# Nanobody substitutions against archaeal signal peptidase I

Target, archaeal signal peptidase I: MEVLKGNFNEGNEKHRGWIIGHFIDEKSPFHSKDFEIKWGRYKKGDSKISIGKNLKSETLTIMIHGRLKIIFPEYKKTFILDKEGDYLFFPKNISHSWVAEEDCMIIGIRWPSIPNDQKIV

Starting nanobody (both chains numbered sequentially): QVQLVESGGGLVRPGGSLRLSCAASGSIRRMNLLGWYRQAPGKQRELVARIIRGGETIYADSVKGRFTISRDNAKNAVYLQMNSLKPEDTAVYYCNAIRLMGPYKQYWGQGTQVTVSS

The predicted pose of the binder on its target:
């Protein structure tokens, strides 16, 4: 097995920024059923396409730079990530959405990586 | 406050078409998510179609290829073109708008009845 070097800013549009997970070719070292990772670069105003929930997976969002708002409508709570290292963890089965209030870069992690785990609310 | 008013509902035979309109009292340009939901008697309200600020759309599987959502920012309106209507499309249709930027706000219209029947 060889060491791989690359740049996730190249060629990751196929999965909307998701770079590791069950949806990657099983022969790839980036295939995993244990977790999935997103390389999330957003422009101001970009948002999740709807309000949704993950049925079984948990989520961790990590701020690299910029400003991201994460919204939990059922609990009437919002959270801002706007400093390097800010994070937000949320459990399965919780309705949420997000919007980039400024251009931003985040890393998203969900576990486990399960096909058809997302429900639009 | 934004008010949403639907129109264009009615009675139509199977295979027919209707175009729903949703007029907003305020600017829809600031809304991140615009959409149409429907609720049939005895069922929960369900998403029919959504269009986001950047123009991307999603549709319920049951309406893909038959329904088209669109928006007109200048007229503050959202539209749902419904073709090849089926009896199972019978429901009250609601316009929905969600602002994510700034304060979170969600707005609903009063609904318009669509009935597909012989």
């Amino acid at each position: 097995m060889e060491v791989l070097k690359g740049n996730f800013n190249e060629g990751n549009e196929k999965h909307r920024g998701w770079i590791i997970g069950h949806f990657i070719d099983e022969k790839s070292p980036f295939h995993s059923k244990d977790f999935e990772i997103k390389w999330g670069r957003y422009k101001k105003g970009d948002s999740k396409i709807s309000i949704g929930k993950n049925l079984k997976s948990e989520t961790l969002t990590i701020m690299i730079h910029g400003r991201l708002k994460i919204i939990f409508p059922e609990y009437k709570k919002t959270f801002i990530l706007d400093k390097e290292g800010d994070y937000l963890f949320f459990p399965k089965n919780i309705s949420h959405s997000w919007v980039a209030e400024e251009d931003c870069m985040i890393i998203g992690i969900r576990w486990p990586s399960i096909p058809n785990d997302q429900k639009i609310v | 406050q934004v008010q949403l008013v639907e129109s264009g509902g009615g009675l139509v035979r199977p295979g027919g078409s209707l175009r729903l309109s949703c007029a907003a009292s305020g600017s829809i340009r600031r809304m991140n998510l615009l959409g149409w939901y429907r609720q049939a008697p005895g069922k929960q309200r369900e998403l029919v179609a959504r269009i986001i600020r950047g123009g991307e759309t999603i549709y319920a599987d049951s309406v893909k290829g038959r329904f088209t959502i669109s928006r007109d920012n200048a007229k503050n309106a959202v539209y749902l073109q419904m073709n090849s209507l089926k009896p199972e499309d019978t429901a009250v249709y609601y316009c929905n708008a969600i602002r994510l930027m700034g304060p979170y706000k969600q707005y609903w219209g009063q609904g318009t009845q669509v009935t597909v029947s012989s």

All structures and binding outcomes here are predicted by computation, not measured.

## CDR2 and CDR3 against the target's loops and strands

Step 1. Binder I58, in CDR2, rests against target I49 and I120. How is binding affected by I58L?

Result: Positively, by prediction, so this becomes the parent sequence. Leucine keeps both hydrophobic partners, while binder R50 stops packing against target S50. The contacts do not explain the gain.

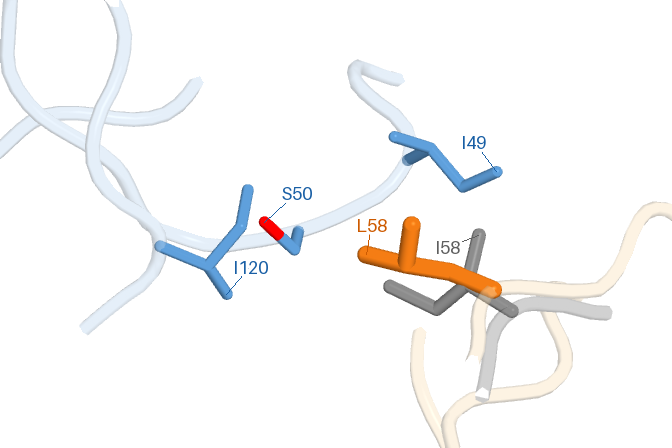
I58L near target I49, S50 and I120, with the old side chain gray, the new one orange and target residues blue. These views use one predicted model apiece and draw its polar contacts as dashes; the text goes by what most predictions agree on, which may be fewer bonds.

Step 2. Binder R50 (CDR2) now only grazes target I49, S50 and V121. L100 (CDR3) lies against target I71 and V99, its backbone hydrogen-bonded to target K69. Can I order R50Y with L100M without worrying about losing binding?

Result: Yes, predicted binding improves, and both carry forward. Y50 settles against target S50, and M100 keeps leucine's contacts. A flat ring may suit that loop, though either substitution could be responsible.

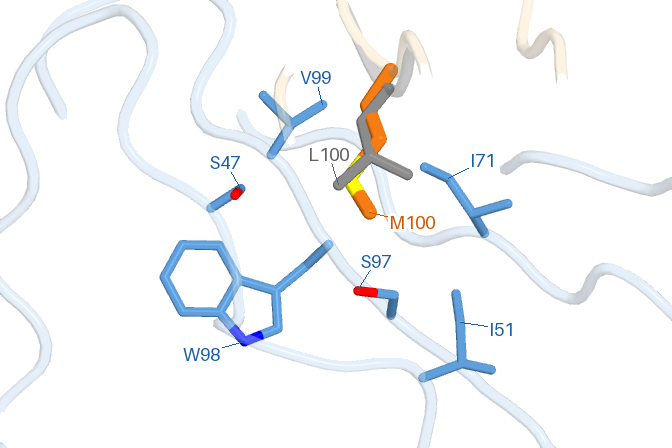
L100M near target I71, S97 and V99.

Step 3. In CDR2, I52 leans on target I49 and T57 skims it. M100 covers target I71 and V99, and its backbone, like that of G102, bonds to target K69. Were the binder to carry I52Y, T57S, M100H and G102R, how would it fare?

Result: Likely far worse than the parent sequence, with no reliable pose predicted. Arginine beside target K69 may be repelled, but no single cause is isolated.

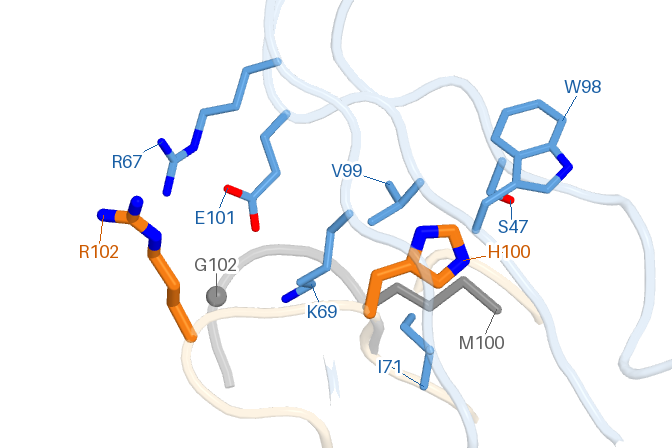
M100H and G102R overlaid on the parent's pose, near target K69, I71 and V99.

Step 4. N32 (CDR1) hydrogen-bonds to the backbone of target G45. R53 and T57 brush target G45 and I49, respectively, and M100 meets target K69, I71 and V99. Evaluate N32T, R53S, T57V and M100L: better binder, worse binder, or equivalent?

Result: A much worse predicted binder, without a dependable pose. Leucine was accommodated at 100 earlier, so suspicion leans toward the other substitutions.

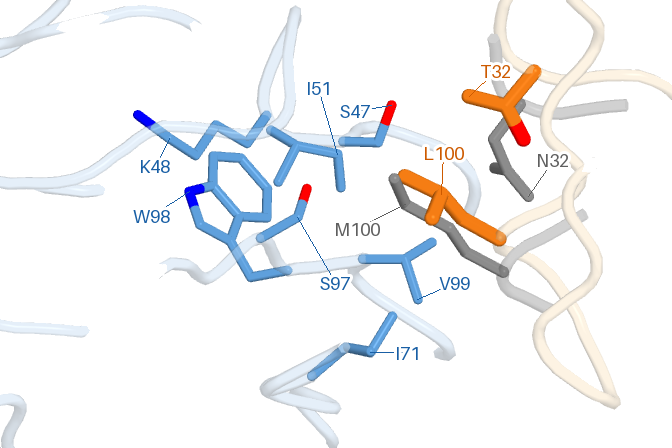
M100L and N32T near target S47, I71 and V99.

## The CDR3 tip

Step 5. M101 lies along target K44, V99 and E101, and the G102 backbone bonds to target K69. How is binding affected by M101I with G102D?

Result: Very negatively, by prediction, and no convincing complex forms. The tip may need methionine's reach, glycine's flexibility, or both.

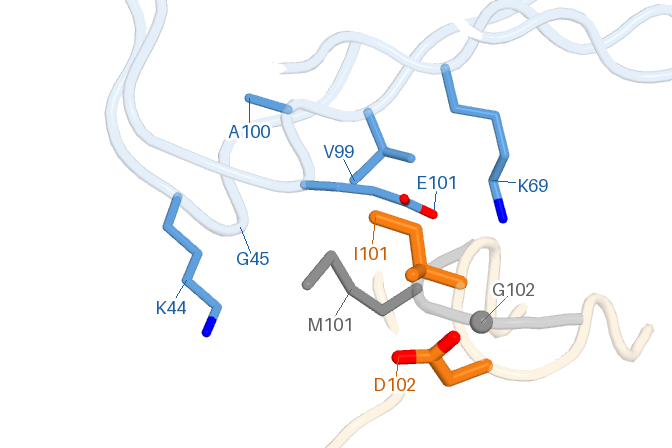
M101I and G102D overlaid on the parent's pose, near target K44, K69 and V99.

Step 6. P103 makes only glancing contact with target K69. Can I order P103D without losing binding?

Result: Yes, predicted binding holds about steady, and the parent sequence stays. Aspartate hardly reaches the lysine either, so their opposite charges yield no salt bridge.

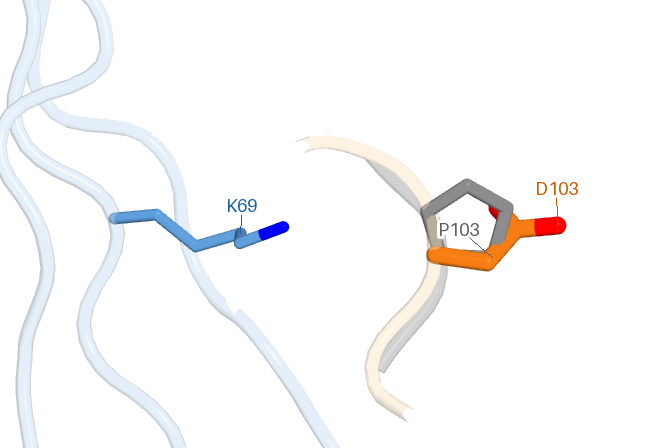
P103D near target K69.

## CDR2 along the target loop around I49

Step 7. I52 and E56 press on target I49, and E56 forms a salt bridge with target R16. G54 and G55 have no stable partners. How would a binder carrying I52N, G54S, G55D and E56Q fare?

Result: Likely better, and all four enter the parent sequence. N52 hydrogen-bonds to the target S47 backbone and S54 to target D46, while both N52 and Y50 pack against target I49. D55 has no lasting contact, and Q56 loses the salt bridge. The new hydrogen bonds plausibly outweigh that loss.

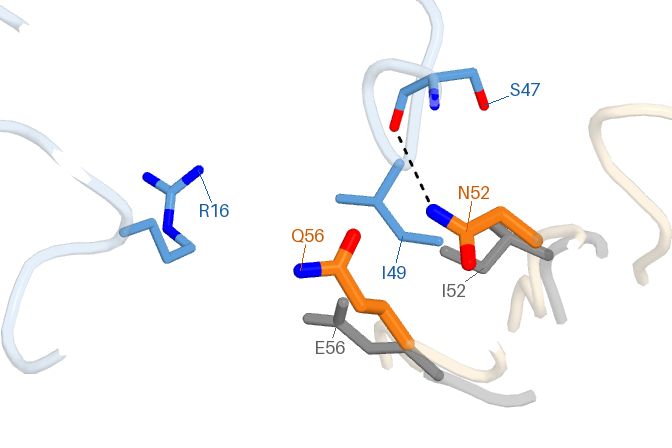
E56Q and I52N near target R16, S47 and I49.

Step 8. Binder I51 scarcely meets target I49. Evaluate I51T: better, worse, or equivalent?

Result: A better predicted binder, and the new parent sequence. Threonine is just as peripheral, but Q56 now packs against target I49, suggesting an indirect adjustment of CDR2.

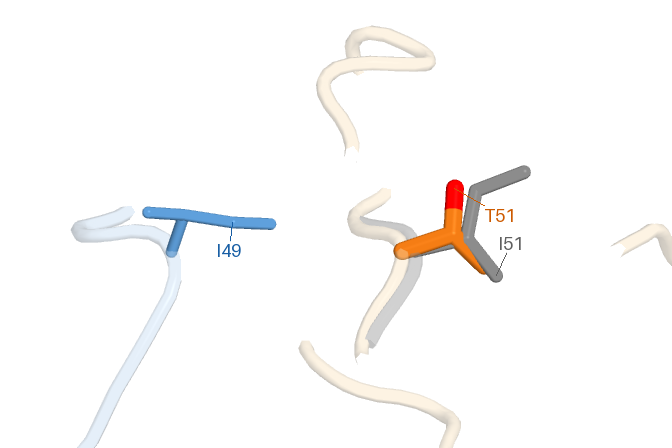
I51T near target I49.

Step 9. L33 (CDR1) sits on target I49 and S50, and S54 bonds to target D46. T57 grazes target R16 and I49, while L58 spans target I49 and I120. How is binding affected by L33M, S54Y, T57N and L58N?

Result: Very negatively, in the prediction. Y54 bonds to target D46 and S47, and M33 shifts toward target I51. However, M33, N52, Q56 and N58 no longer pack against target I49, and N52 loses its hydrogen bond. Uncovering that hydrophobic side chain probably costs more than the new contacts repay.

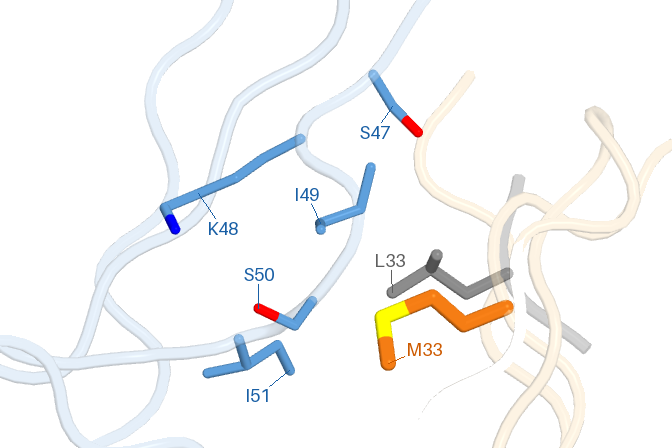
L33M near target I49, S50 and I51.

## The patches around target I71 and S50

Step 10. Y104 (CDR3) rests on target I71 and P73. Can I order Y104A without losing binding?

Result: No, predicted binding drops. Alanine holds neither partner, and Y50 also slips off target I49. The large ring seems useful for covering this nonpolar patch.

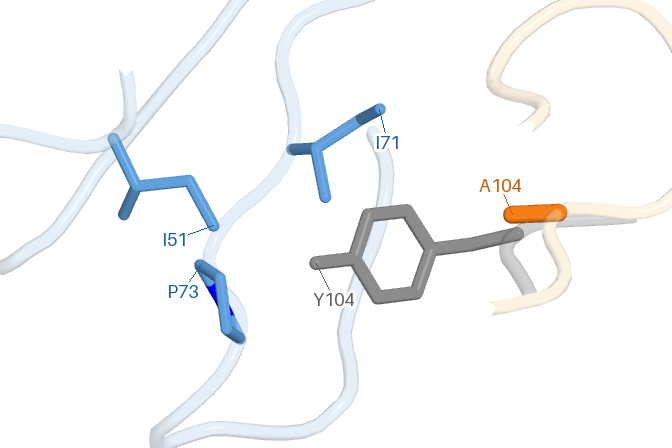
Y104A near target I71 and P73.

Step 11. Y50 lies across target I49 and S50. How would a binder carrying Y50R fare?

Result: Likely worse than the parent sequence. Arginine bonds to the target I49 backbone and packs against target I49 and I51. Other contacts reshuffle, with binder L47 leaving target I120 and binder I98 leaving target I51. Tyrosine apparently seats the surrounding residues better.

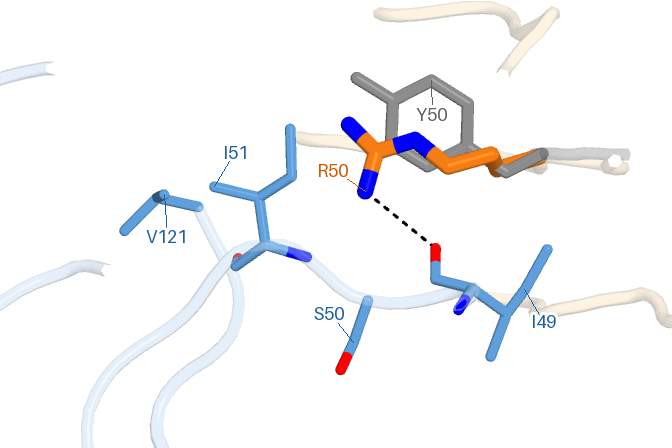
Y50R near target I49, S50 and I51.

Step 12. The N32 backbone now bonds to target S47, L33 covers target I49 and S50, and R53 skims target G45. M100 meets target K69, I71 and V99. Evaluate N32T, L33I, R53K and M100T: better, worse, or equivalent?

Result: A far worse predicted binder, with no trustworthy pose. Three of the new side chains branch near the backbone and might fit poorly, but blame cannot be assigned.

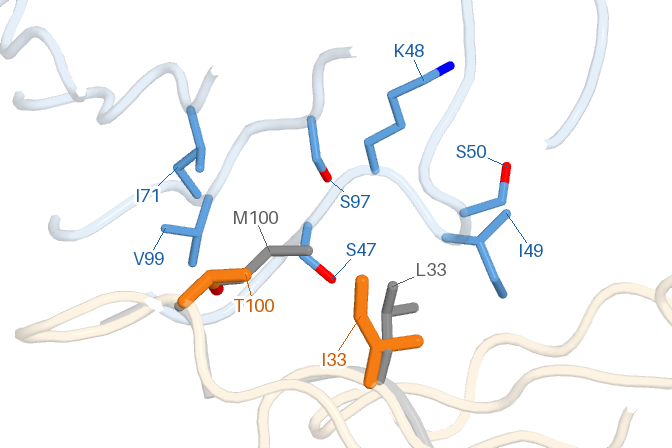
M100T and L33I near target I49, S50, I71 and V99.

Step 13. N52 bonds to the target S47 backbone and packs against target I49. How is binding affected by N52L?

Result: Negatively, with a large predicted loss. Leucine is similar in size and still reaches target I49, but its side chain cannot hydrogen-bond. S54 also loses target D46, and Y50 and Q56 lose target I49. Asparagine therefore seems to anchor this version of CDR2.

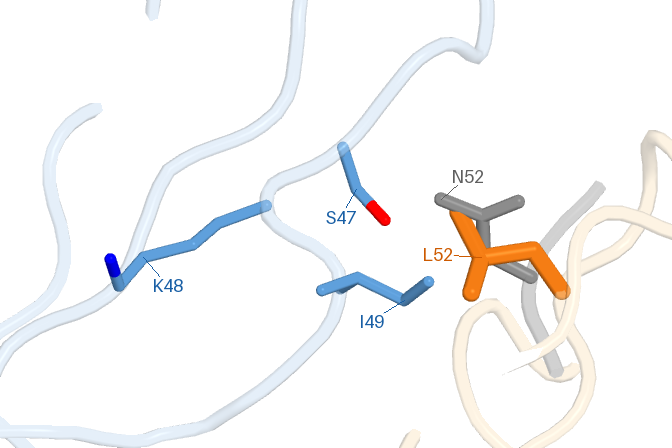
N52L near target S47 and I49.

Step 14. R29 (CDR1) has no regular partner. Y50 covers target I49 and S50, while N52 and S54 bond to target S47 and D46, respectively. Can I order R29S, Y50R, N52T and S54N without losing binding?

Result: No, predicted binding falls sharply. S29 stays clear of the target and R50 again bonds to the target I49 backbone, but T52 and N54 lose both hydrogen bonds. That probably compounds the cost of Y50R.

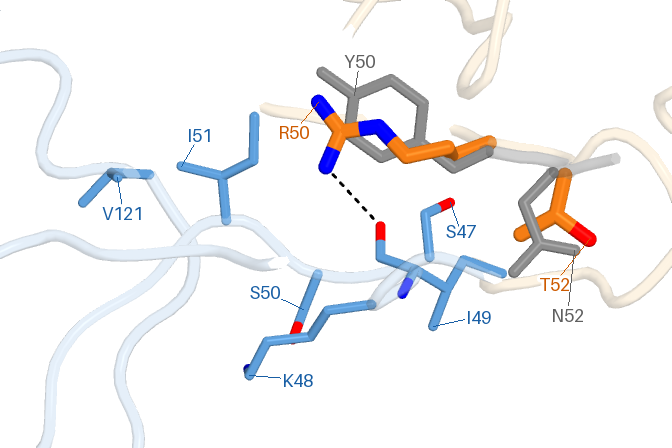
Y50R and N52T near target S47, I49 and S50.

Step 15. L33, Y50 and N52 surround target I49, with N52 also bonding to target S47, and Y104 covers target I71 and P73. How would a binder carrying L33V, Y50G, N52H and Y104A fare?

Result: Likely far worse, and the pose moves. H52 bonds to target D46 and S47, but G50 hardly reaches the target, A104 keeps only target P73, and framework Y37 and L47 lose target V121 and I120. Shrinking three side chains plausibly removes too much support.

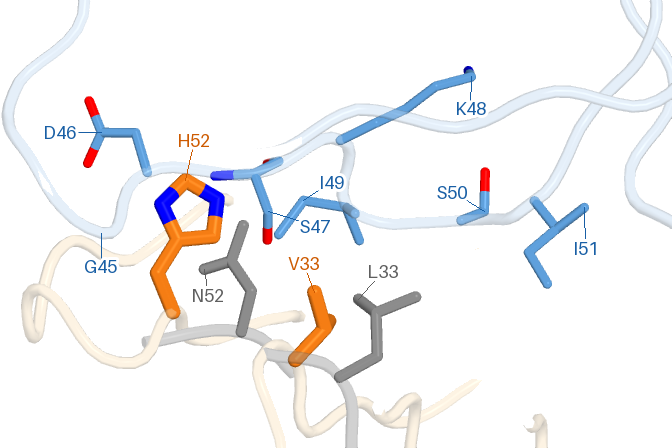
N52H and L33V near target D46, S47 and I49.

## Target I49 and K69

Step 16. L33 and Q56 press on target I49, L33 also meets target S50, and T51 grazes target I49. The G102 backbone bonds to target K69. Evaluate L33S, T51M, Q56Y and G102E: better, worse, or equivalent?

Result: A much worse predicted binder, with no credible pose. Losing leucine's bulk or glycine's flexibility could each contribute.

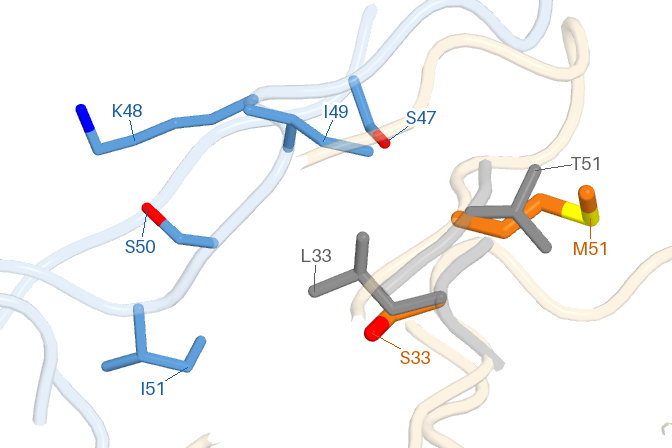
L33S and T51M overlaid on the parent's pose, near target I49 and S50.

Step 17. M100 covers target I71 and V99, and both its backbone and G102's bond to target K69. How is binding affected by M100L with G102E?

Result: Very negatively, by prediction. Both backbone bonds vanish, L100 trades target V99 for S97, and E102 only brushes target K69 and T78. The starting design kept those bonds with L100, which makes G102E the likelier cause.

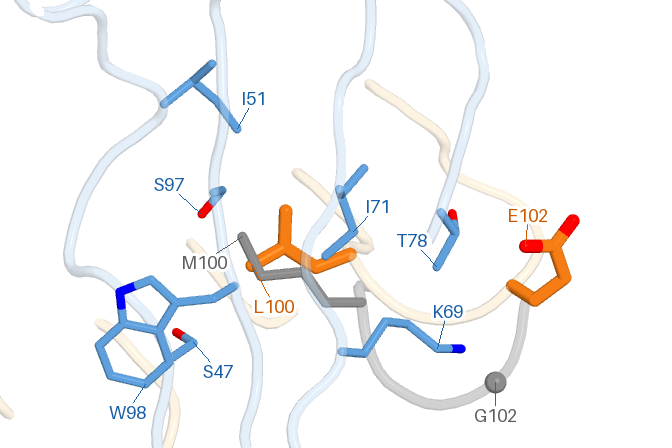
M100L and G102E near target K69, I71, T78 and S97.

Step 18. L33, Y50 and N52 pack against target I49, N52 bonds to target S47, and G102 bonds to target K69. Can I order L33H, Y50F, N52L and G102P without losing binding?

Result: No, predicted binding drops steeply and no reliable pose emerges. N52L was costly alone, and proline removes the backbone NH at 102. The other two cannot be judged separately.

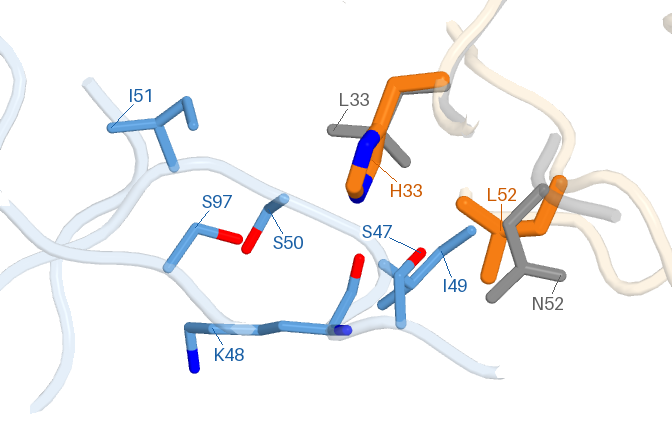
L33H and N52L overlaid on the parent's pose, near target S47, I49 and S50.

## What this target wants from a binder

The best design comes from step 8 and carries R50Y, I51T, I52N, G54S, G55D, E56Q, I58L and L100M. It has a confidently modelled interface and is predicted to bind far better than the start.

Final sequence: QVQLVESGGGLVRPGGSLRLSCAASGSIRRMNLLGWYRQAPGKQRELVAYTNRSDQTLYADSVKGRFTISRDNAKNAVYLQMNSLKPEDTAVYYCNAIRMMGPYKQYWGQGTQVTVSS

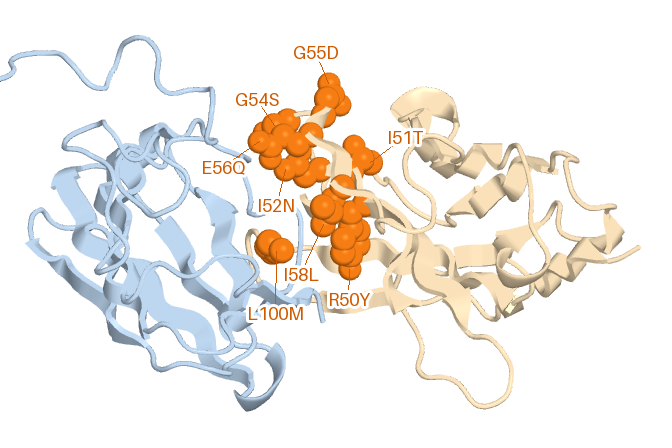
The final complex, with the target pale blue, the binder pale orange and substituted side chains as orange spheres.

The predictions favor surrounding target I49 with binder L33, Y50, N52, Q56 and L58. Along that loop they prefer tyrosine at 50, threonine at 51 and hydrogen-bonding asparagine at 52, with serine at 54 reaching target D46. Framework Y37 and L47 hold target V121 and I120.

In CDR3, they favor long hydrophobic side chains at 100 and 101 over target V99, a large ring at 104 over target I71 and P73, and glycine at 102, whose backbone bonds to target K69. Position 103 tolerates aspartate.

The predictions argue against arginine at 50, leucine at 52 and alanine at 104. Every variant replacing L33 or G102 also has much weaker predicted binding, though neither was changed alone.